An acidic helical surface with greasy patches poses a double problem for a binder. Its carboxylates are costly to take out of water unless they find partners, while the methionine, leucine and aromatic side chains among them offer surface to bury. The target here, an antitoxin from Chloroflexota, presents such a site to a three-helix minibinder of 73 residues.

Target sequence: MATRTILPVREVRQNISRLLDEAVEGEPVMITRHGRPAGYLVGYEAMNQLLDRLEDLEDLYWMHQGMAEYQAGGGIDLETALADIEAGCA

Starting binder: SLREMIDEVVDRLRRYEPSEADAERFRRNLELSAEVLVERFGDGAEDAAIYVFADMFRHAVARARRKARRRAQ

Co-folded model of the target and the binder:
Amino acid sequence: MATRTILPVREVRQNISRLLDEAVEGEPVMITRHGRPAGYLVGYEAMNQLLDRLEDLEDLYWMHQGMAEYQAGGGIDLETALADIEAGCA
Amino acid sequence: SLREMIDEVVDRLRRYEPSEADAERFRRNLELSAEVLVERFGDGAEDAAIYVFADMFRHAVARARRKARRRAQ
């Protein structure tokens, strides 16, 4: 039935090193407190892979925004565009 | 050329000290975008790339600056 690991906070505390070793390639552990969901334990590699995929999706989004701007018209050169962006960052 | 534009954009991003992994991920995404632009716009791909790479660059700079702020906290 439940394929997700759900552990009360006391068991997570007692087993933190083992759970971290298992979490590297495994599913997140849902942590409960007083029988209610309170948080997750997530492995380092699993979390970084998720964050990396989010960055890829953000880049894809901005690709589409740039394509729409191109189709709307206007001539610019790359150096001017990059310099304007960097000026806004100061 | 599209390759020269990608090199320029990635070199400018390095000013904001992204990790090597982040810079390589961004380069890969620019290269994939260039393939899409050639397929969709043909001879217009380089003109389109100005807009597309600029928008992607703006976001990548913001992302690099956010990561730098988190490291300082």

All structures, and all judgments of whether binding rises, falls or holds, are computed rather than measured. Each candidate is made from the current lead, initially the starting binder, and compared with it. Replacements always refer to binder positions.

The predicted outcome of F26Y, A48Y and R63K together is a large loss of binding. In the current lead, Phe26 in helix 2 grazes target Asp59, while in helix 3 Ala48 rests on target Tyr70 and Arg63 forms salt bridges with target Glu55, Glu58 and Asp59. Tyrosine may crowd the space alanine fills, and lysine spreads its charge less widely than arginine. The candidate has no reliable modelled pose, however, so neither idea can be checked.

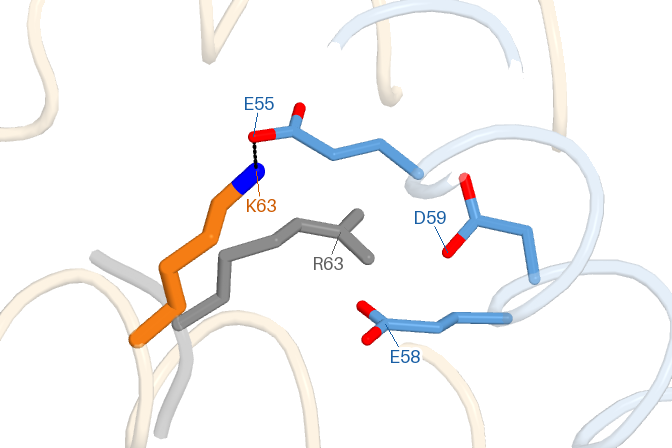
R63K beside target Glu55, Glu58 and Asp59, with the old side chain gray, the new one orange and target residues blue. Each close-up shows one of several predicted models, with close polar atoms joined by dashes; the discussion ignores those that don't recur across predictions.

Predicted binding after R12I, R25Y and D55E is sharply reduced. Arg12 in helix 1 normally pairs with target Glu79 and Glu86, and Arg25 in helix 2 with target Asp52 and Asp56. Asp55 in helix 3 lies against target Trp62 and Gly66, near the like charge of Glu69. Removing two cations while keeping that anion plausibly suits an acidic surface poorly, but no trustworthy pose emerges to apportion the blame.

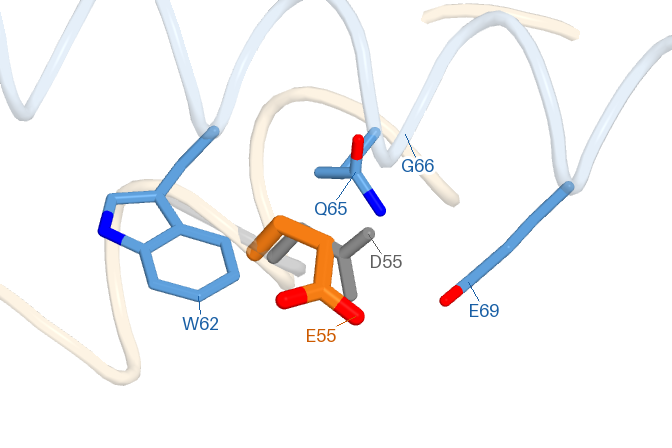
D55E with target Trp62, Gln65, Gly66 and Glu69.

With D47F, the binder is predicted to hold the target more loosely. Both the old aspartate and the new phenylalanine, early in helix 3, lie against target Tyr70, and binder Tyr51 adds contacts with the target loop at Gly74 and Gly75. These contacts do not explain the loss, and the aspartate stays.

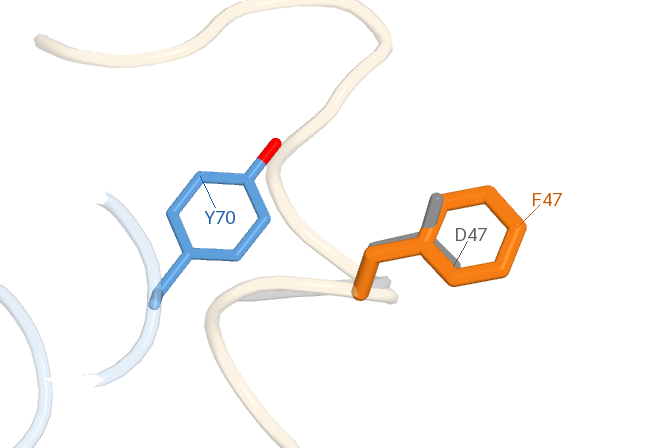
D47F next to target Tyr70.

Consider G44R. Relative to the current lead, computed affinity is neither raised nor lowered. Gly44 in helix 3 hardly reaches target Tyr70, whereas arginine hydrogen-bonds to it. Meanwhile binder Arg40 leaves target Met67, so gain and loss may cancel. The replacement is not adopted.

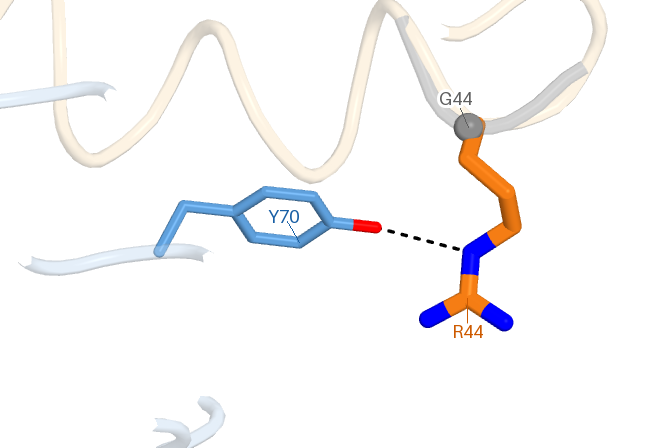
G44R next to target Tyr70.

The expected outcome of R15K, R63Q and R65Y is a loss of binding. Lysine at 15, in helix 1, preserves the salt bridge to target Glu86. Glutamine at 63 only brushes target Glu55 and Glu58, and tyrosine at 65, in helix 3, finds no lasting contact where arginine hydrogen-bonded to the backbone of target Cys89. Either of these last two changes could be responsible.

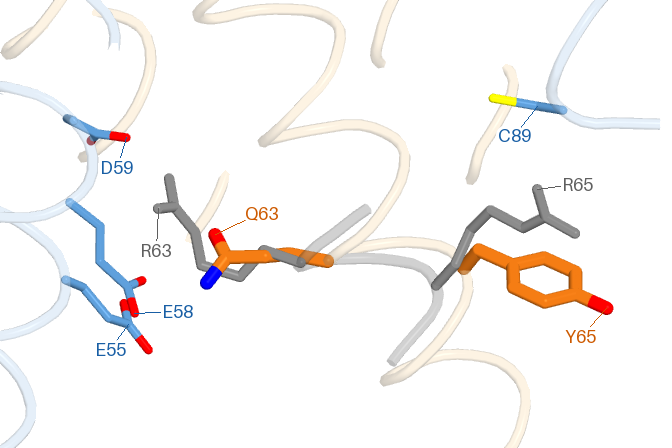
R63Q and R65Y with target Glu55, Glu58, Asp59 and Cys89.

Modelled binding after V61I is essentially unchanged. Valine and isoleucine at this helix 3 position both touch target Cys89, and the extra carbon finds no new partner. The current lead keeps its valine.

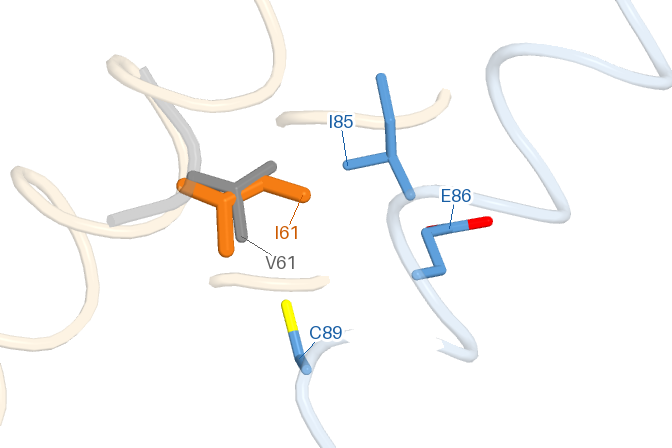
V61I near target Ile85, Glu86 and Cys89.

With N29H, F57Y and R63E, the binder is predicted to bind far more loosely. In the current lead, Asn29 in helix 2 hydrogen-bonds to target Asp56 and Asp59, and Phe57 in helix 3 covers target Leu82, Ile85 and Glu86. Glutamate at 63 would put a negative charge among the carboxylates that arginine engages. Repulsion is a reasonable suspect, though the pose is too uncertain to separate the replacements.

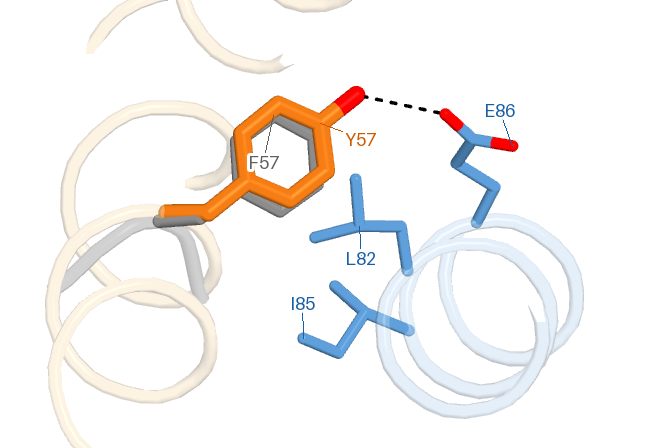
F57Y with target Leu82, Ile85 and Glu86.

Consider R63M alone. Predicted affinity is greatly lowered. Methionine still lies along target Glu55 but cannot form the salt bridges to Glu55, Glu58 and Asp59, and a new bridge from binder Arg25 to target Glu55 does not compensate. This isolates Arg63 as important, probably because its broad, charged guanidinium group serves several carboxylates at once. That reading fits the losses in the candidates carrying lysine, glutamine or glutamate here.

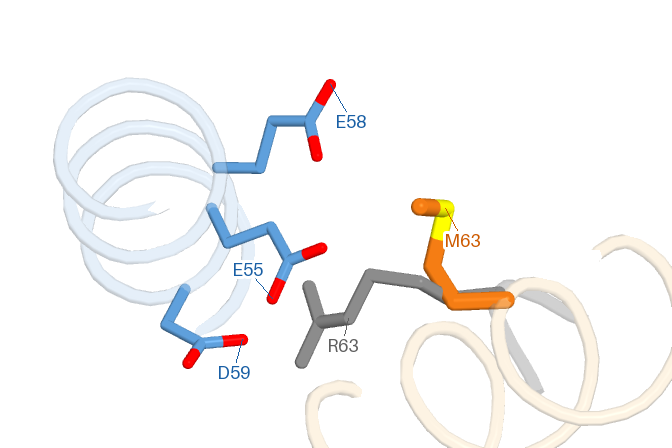
R63M facing target Glu55, Glu58 and Asp59.

The computed outcome of R25H is a loss of binding. Histidine still touches target Asp52 and hydrogen-bonds to Asp56, but arginine's salt bridges to both are gone. A shorter, mostly neutral side chain appears to be a poor substitute beside these aspartates, so Arg25 stays.

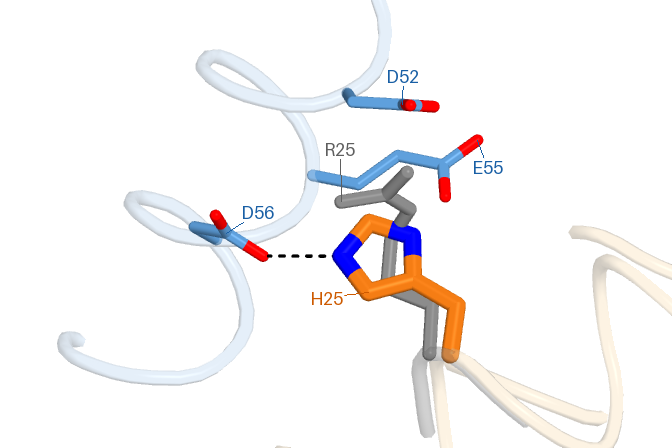
R25H near target Asp52, Glu55 and Asp56.

Predicted binding after D47E, I50S and Y51V is improved, and this candidate becomes the current lead. All three lie in helix 3. Glu47 keeps the contact with target Tyr70. Ile50 had leaned on target Ile76, Asp77 and Leu78, whereas serine hydrogen-bonds to the backbone of Leu78. Val51 touches target Tyr70 and Gly75, giving up tyrosine's wider spread and its hydrogen bond to the Gly74 backbone.

Elsewhere, binder Phe26, Ala54 and Val61 settle against target Asp59, Leu78 and Ile85, respectively, although the binder's Arg12 and Tyr16 lose polar links to target Glu79 and Glu86. Smaller side chains at 50 and 51 may let the helix seat more closely, but no single replacement can be credited.

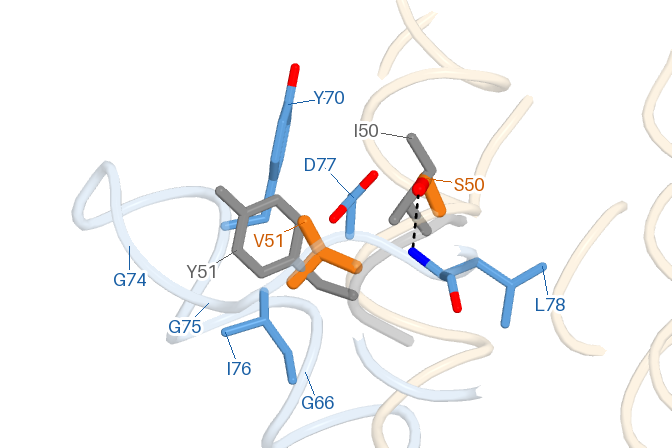
Y51V and I50S with target Gly66, Tyr70 and the stretch from Gly74 to Leu78.

With R58E, the binder is expected to bind about as well as the current lead. Either side chain at this helix 3 position rests on target Ile85 without forming a salt bridge, which may be why reversing the charge matters so little. Arginine is retained.

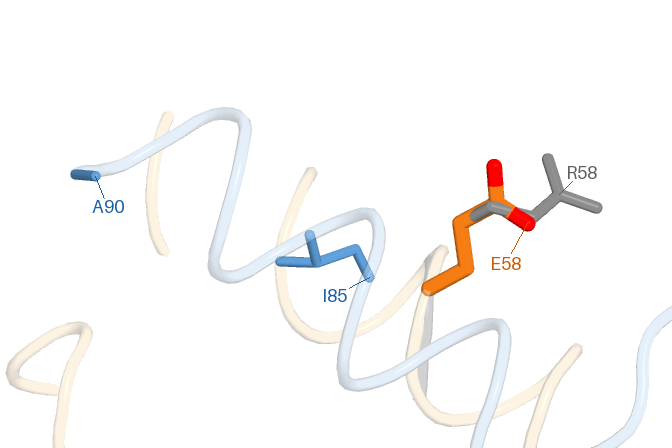
R58E beside target Ile85 and Ala90.

Consider V51A, A54H and K67R, all in helix 3. Modelled affinity stays level. Alanine at 51 keeps target Tyr70 but loses Gly75. Histidine at 54 trades alanine's contact with target Leu78 for Ile76, Ala81 and Ile85, and arginine at 67 maintains lysine's salt bridge to target Glu55. The contacts seem redistributed without net benefit, and none of these replacements is carried forward.

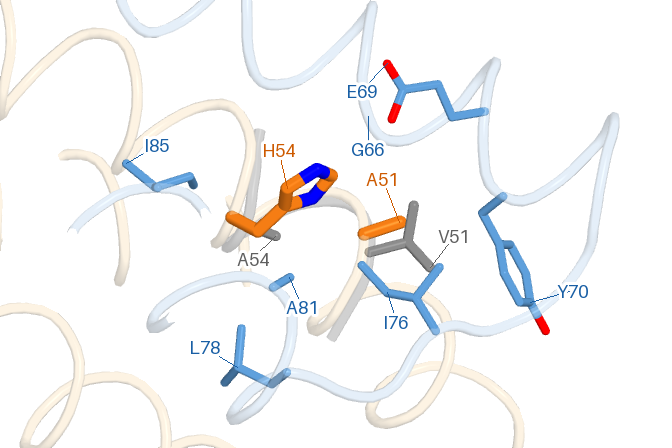
A54H and V51A with target residues including Tyr70, Ile76, Leu78, Ala81 and Ile85.

The predicted outcome of D55K is a gain in binding, and the candidate becomes the current lead. Aspartate had sat on target Gly66, close to the like charge of Glu69. Lysine lays its hydrocarbon stem along target Trp62 and Gly66 and forms a salt bridge with Glu69. Turning repulsion into attraction is the likely cause, consistent with the poor showing of the earlier candidate carrying glutamate here. Binder Arg12 also regains target Glu79, and the gain comes despite Ser50 losing its hydrogen bonds to target Leu78.

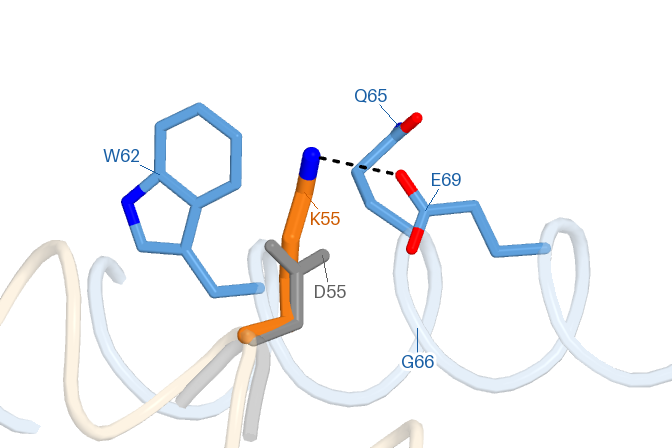
D55K with target Trp62, Gln65, Gly66 and Glu69.

Computed binding after R12I, R25Y and V51K is reduced. Ile12 still touches target Leu82, and Tyr25 still covers target Asp52 and Asp56, but the salt bridges of both arginines vanish. Lysine at 51 reaches along the target loop and hydrogen-bonds to the backbone of Gly74 and Gly75. The lost charge pairs probably outweigh these additions, in keeping with R25H, although the replacements are not separated.

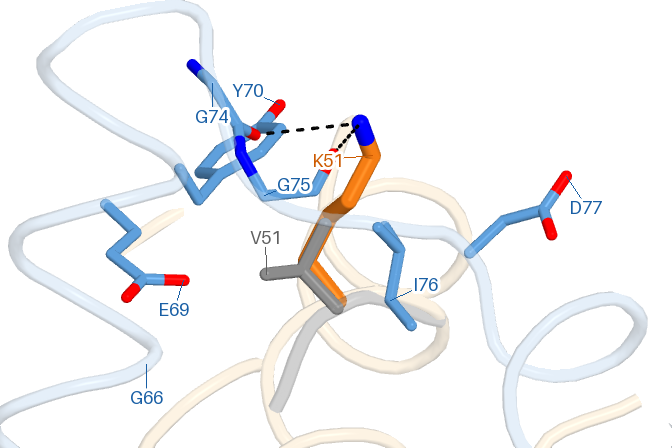
V51K with target Gly66, Glu69, Tyr70 and the stretch from Gly74 to Asp77.

With D22Q, R40L and V52N, the binder is predicted to bind less tightly. In helix 2, glutamine at 22 removes a like charge near target Glu55, while leucine at 40 scarcely reaches the target Met67 that arginine lay against. In helix 3, Val52 had nestled among target Met63, Gly66 and Met67, but asparagine keeps only Gly66. Poorer coverage of the methionines is a plausible cause, shared between positions 40 and 52.

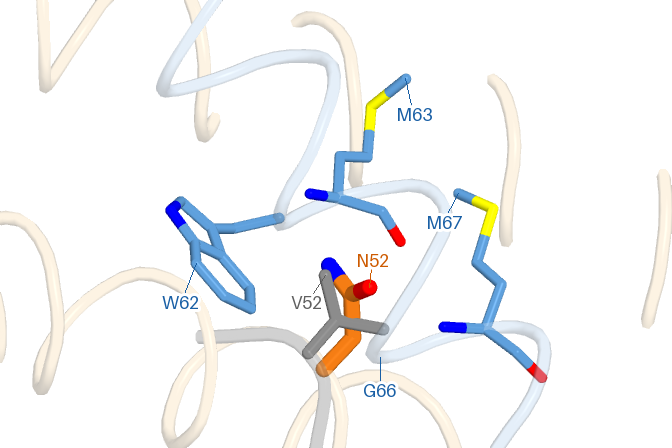
V52N among target Trp62, Met63, Gly66 and Met67.

Consider E47D, which restores the starting residue. Expected affinity is much the same. The shorter aspartate still touches target Tyr70 but loses glutamate's hydrogen bond to it and the contact with target Gly75. Those extras evidently count for little, suggesting that the earlier joint gain owes more to positions 50 and 51. Glutamate stays.

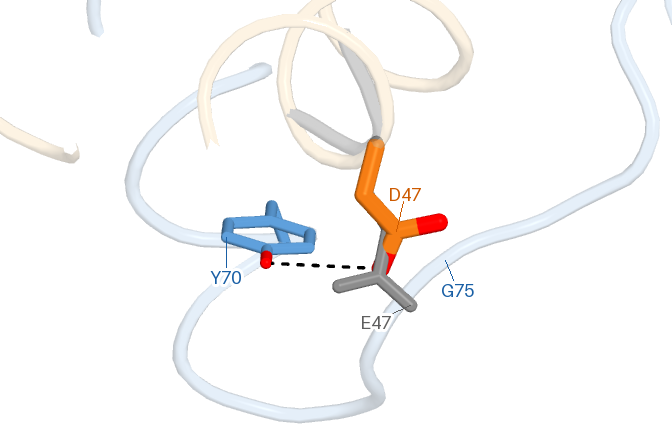
E47D beside target Tyr70 and Gly75.

The best design overall carries D47E, I50S, Y51V and D55K. It has a confidently modelled interface and is predicted to bind far better than the starting binder.

Final binder: SLREMIDEVVDRLRRYEPSEADAERFRRNLELSAEVLVERFGDGAEEAASVVFAKMFRHAVARARRKARRRAQ

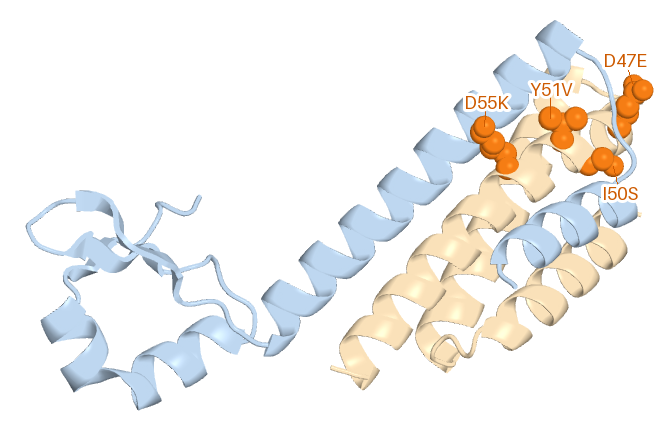
The whole final complex, with the target pale blue, the binder pale orange and side chains that differ from the start as orange spheres.

For this target, the predictions favor positive charge placed directly against its carboxylates. The clearest cases are binder Arg63 at target Glu55, Glu58 and Asp59, binder Arg25 at target Asp52 and Asp56, and binder Lys55 at target Glu69. Binder Arg12 and Arg15 extend the pattern to target Glu79 and Glu86, though neither is tested alone.

Between these charges, the models favor nonpolar coverage, with binder Val52 and Met56 over the target's Trp62, Met63 and Met67 patch, and binder Phe57 on target Leu82 and Ile85. Near target Tyr70 and the following loop, they favor the compact pairing of binder Ser50 and Val51, with either acidic residue at 47. Binder positions 44, 58 and 61 tolerate the replacements tried. The predictions argue against removing arginine from 25 or 63, keeping an acid at 55 or putting phenylalanine at 47, and more tentatively against a polar side chain at 52.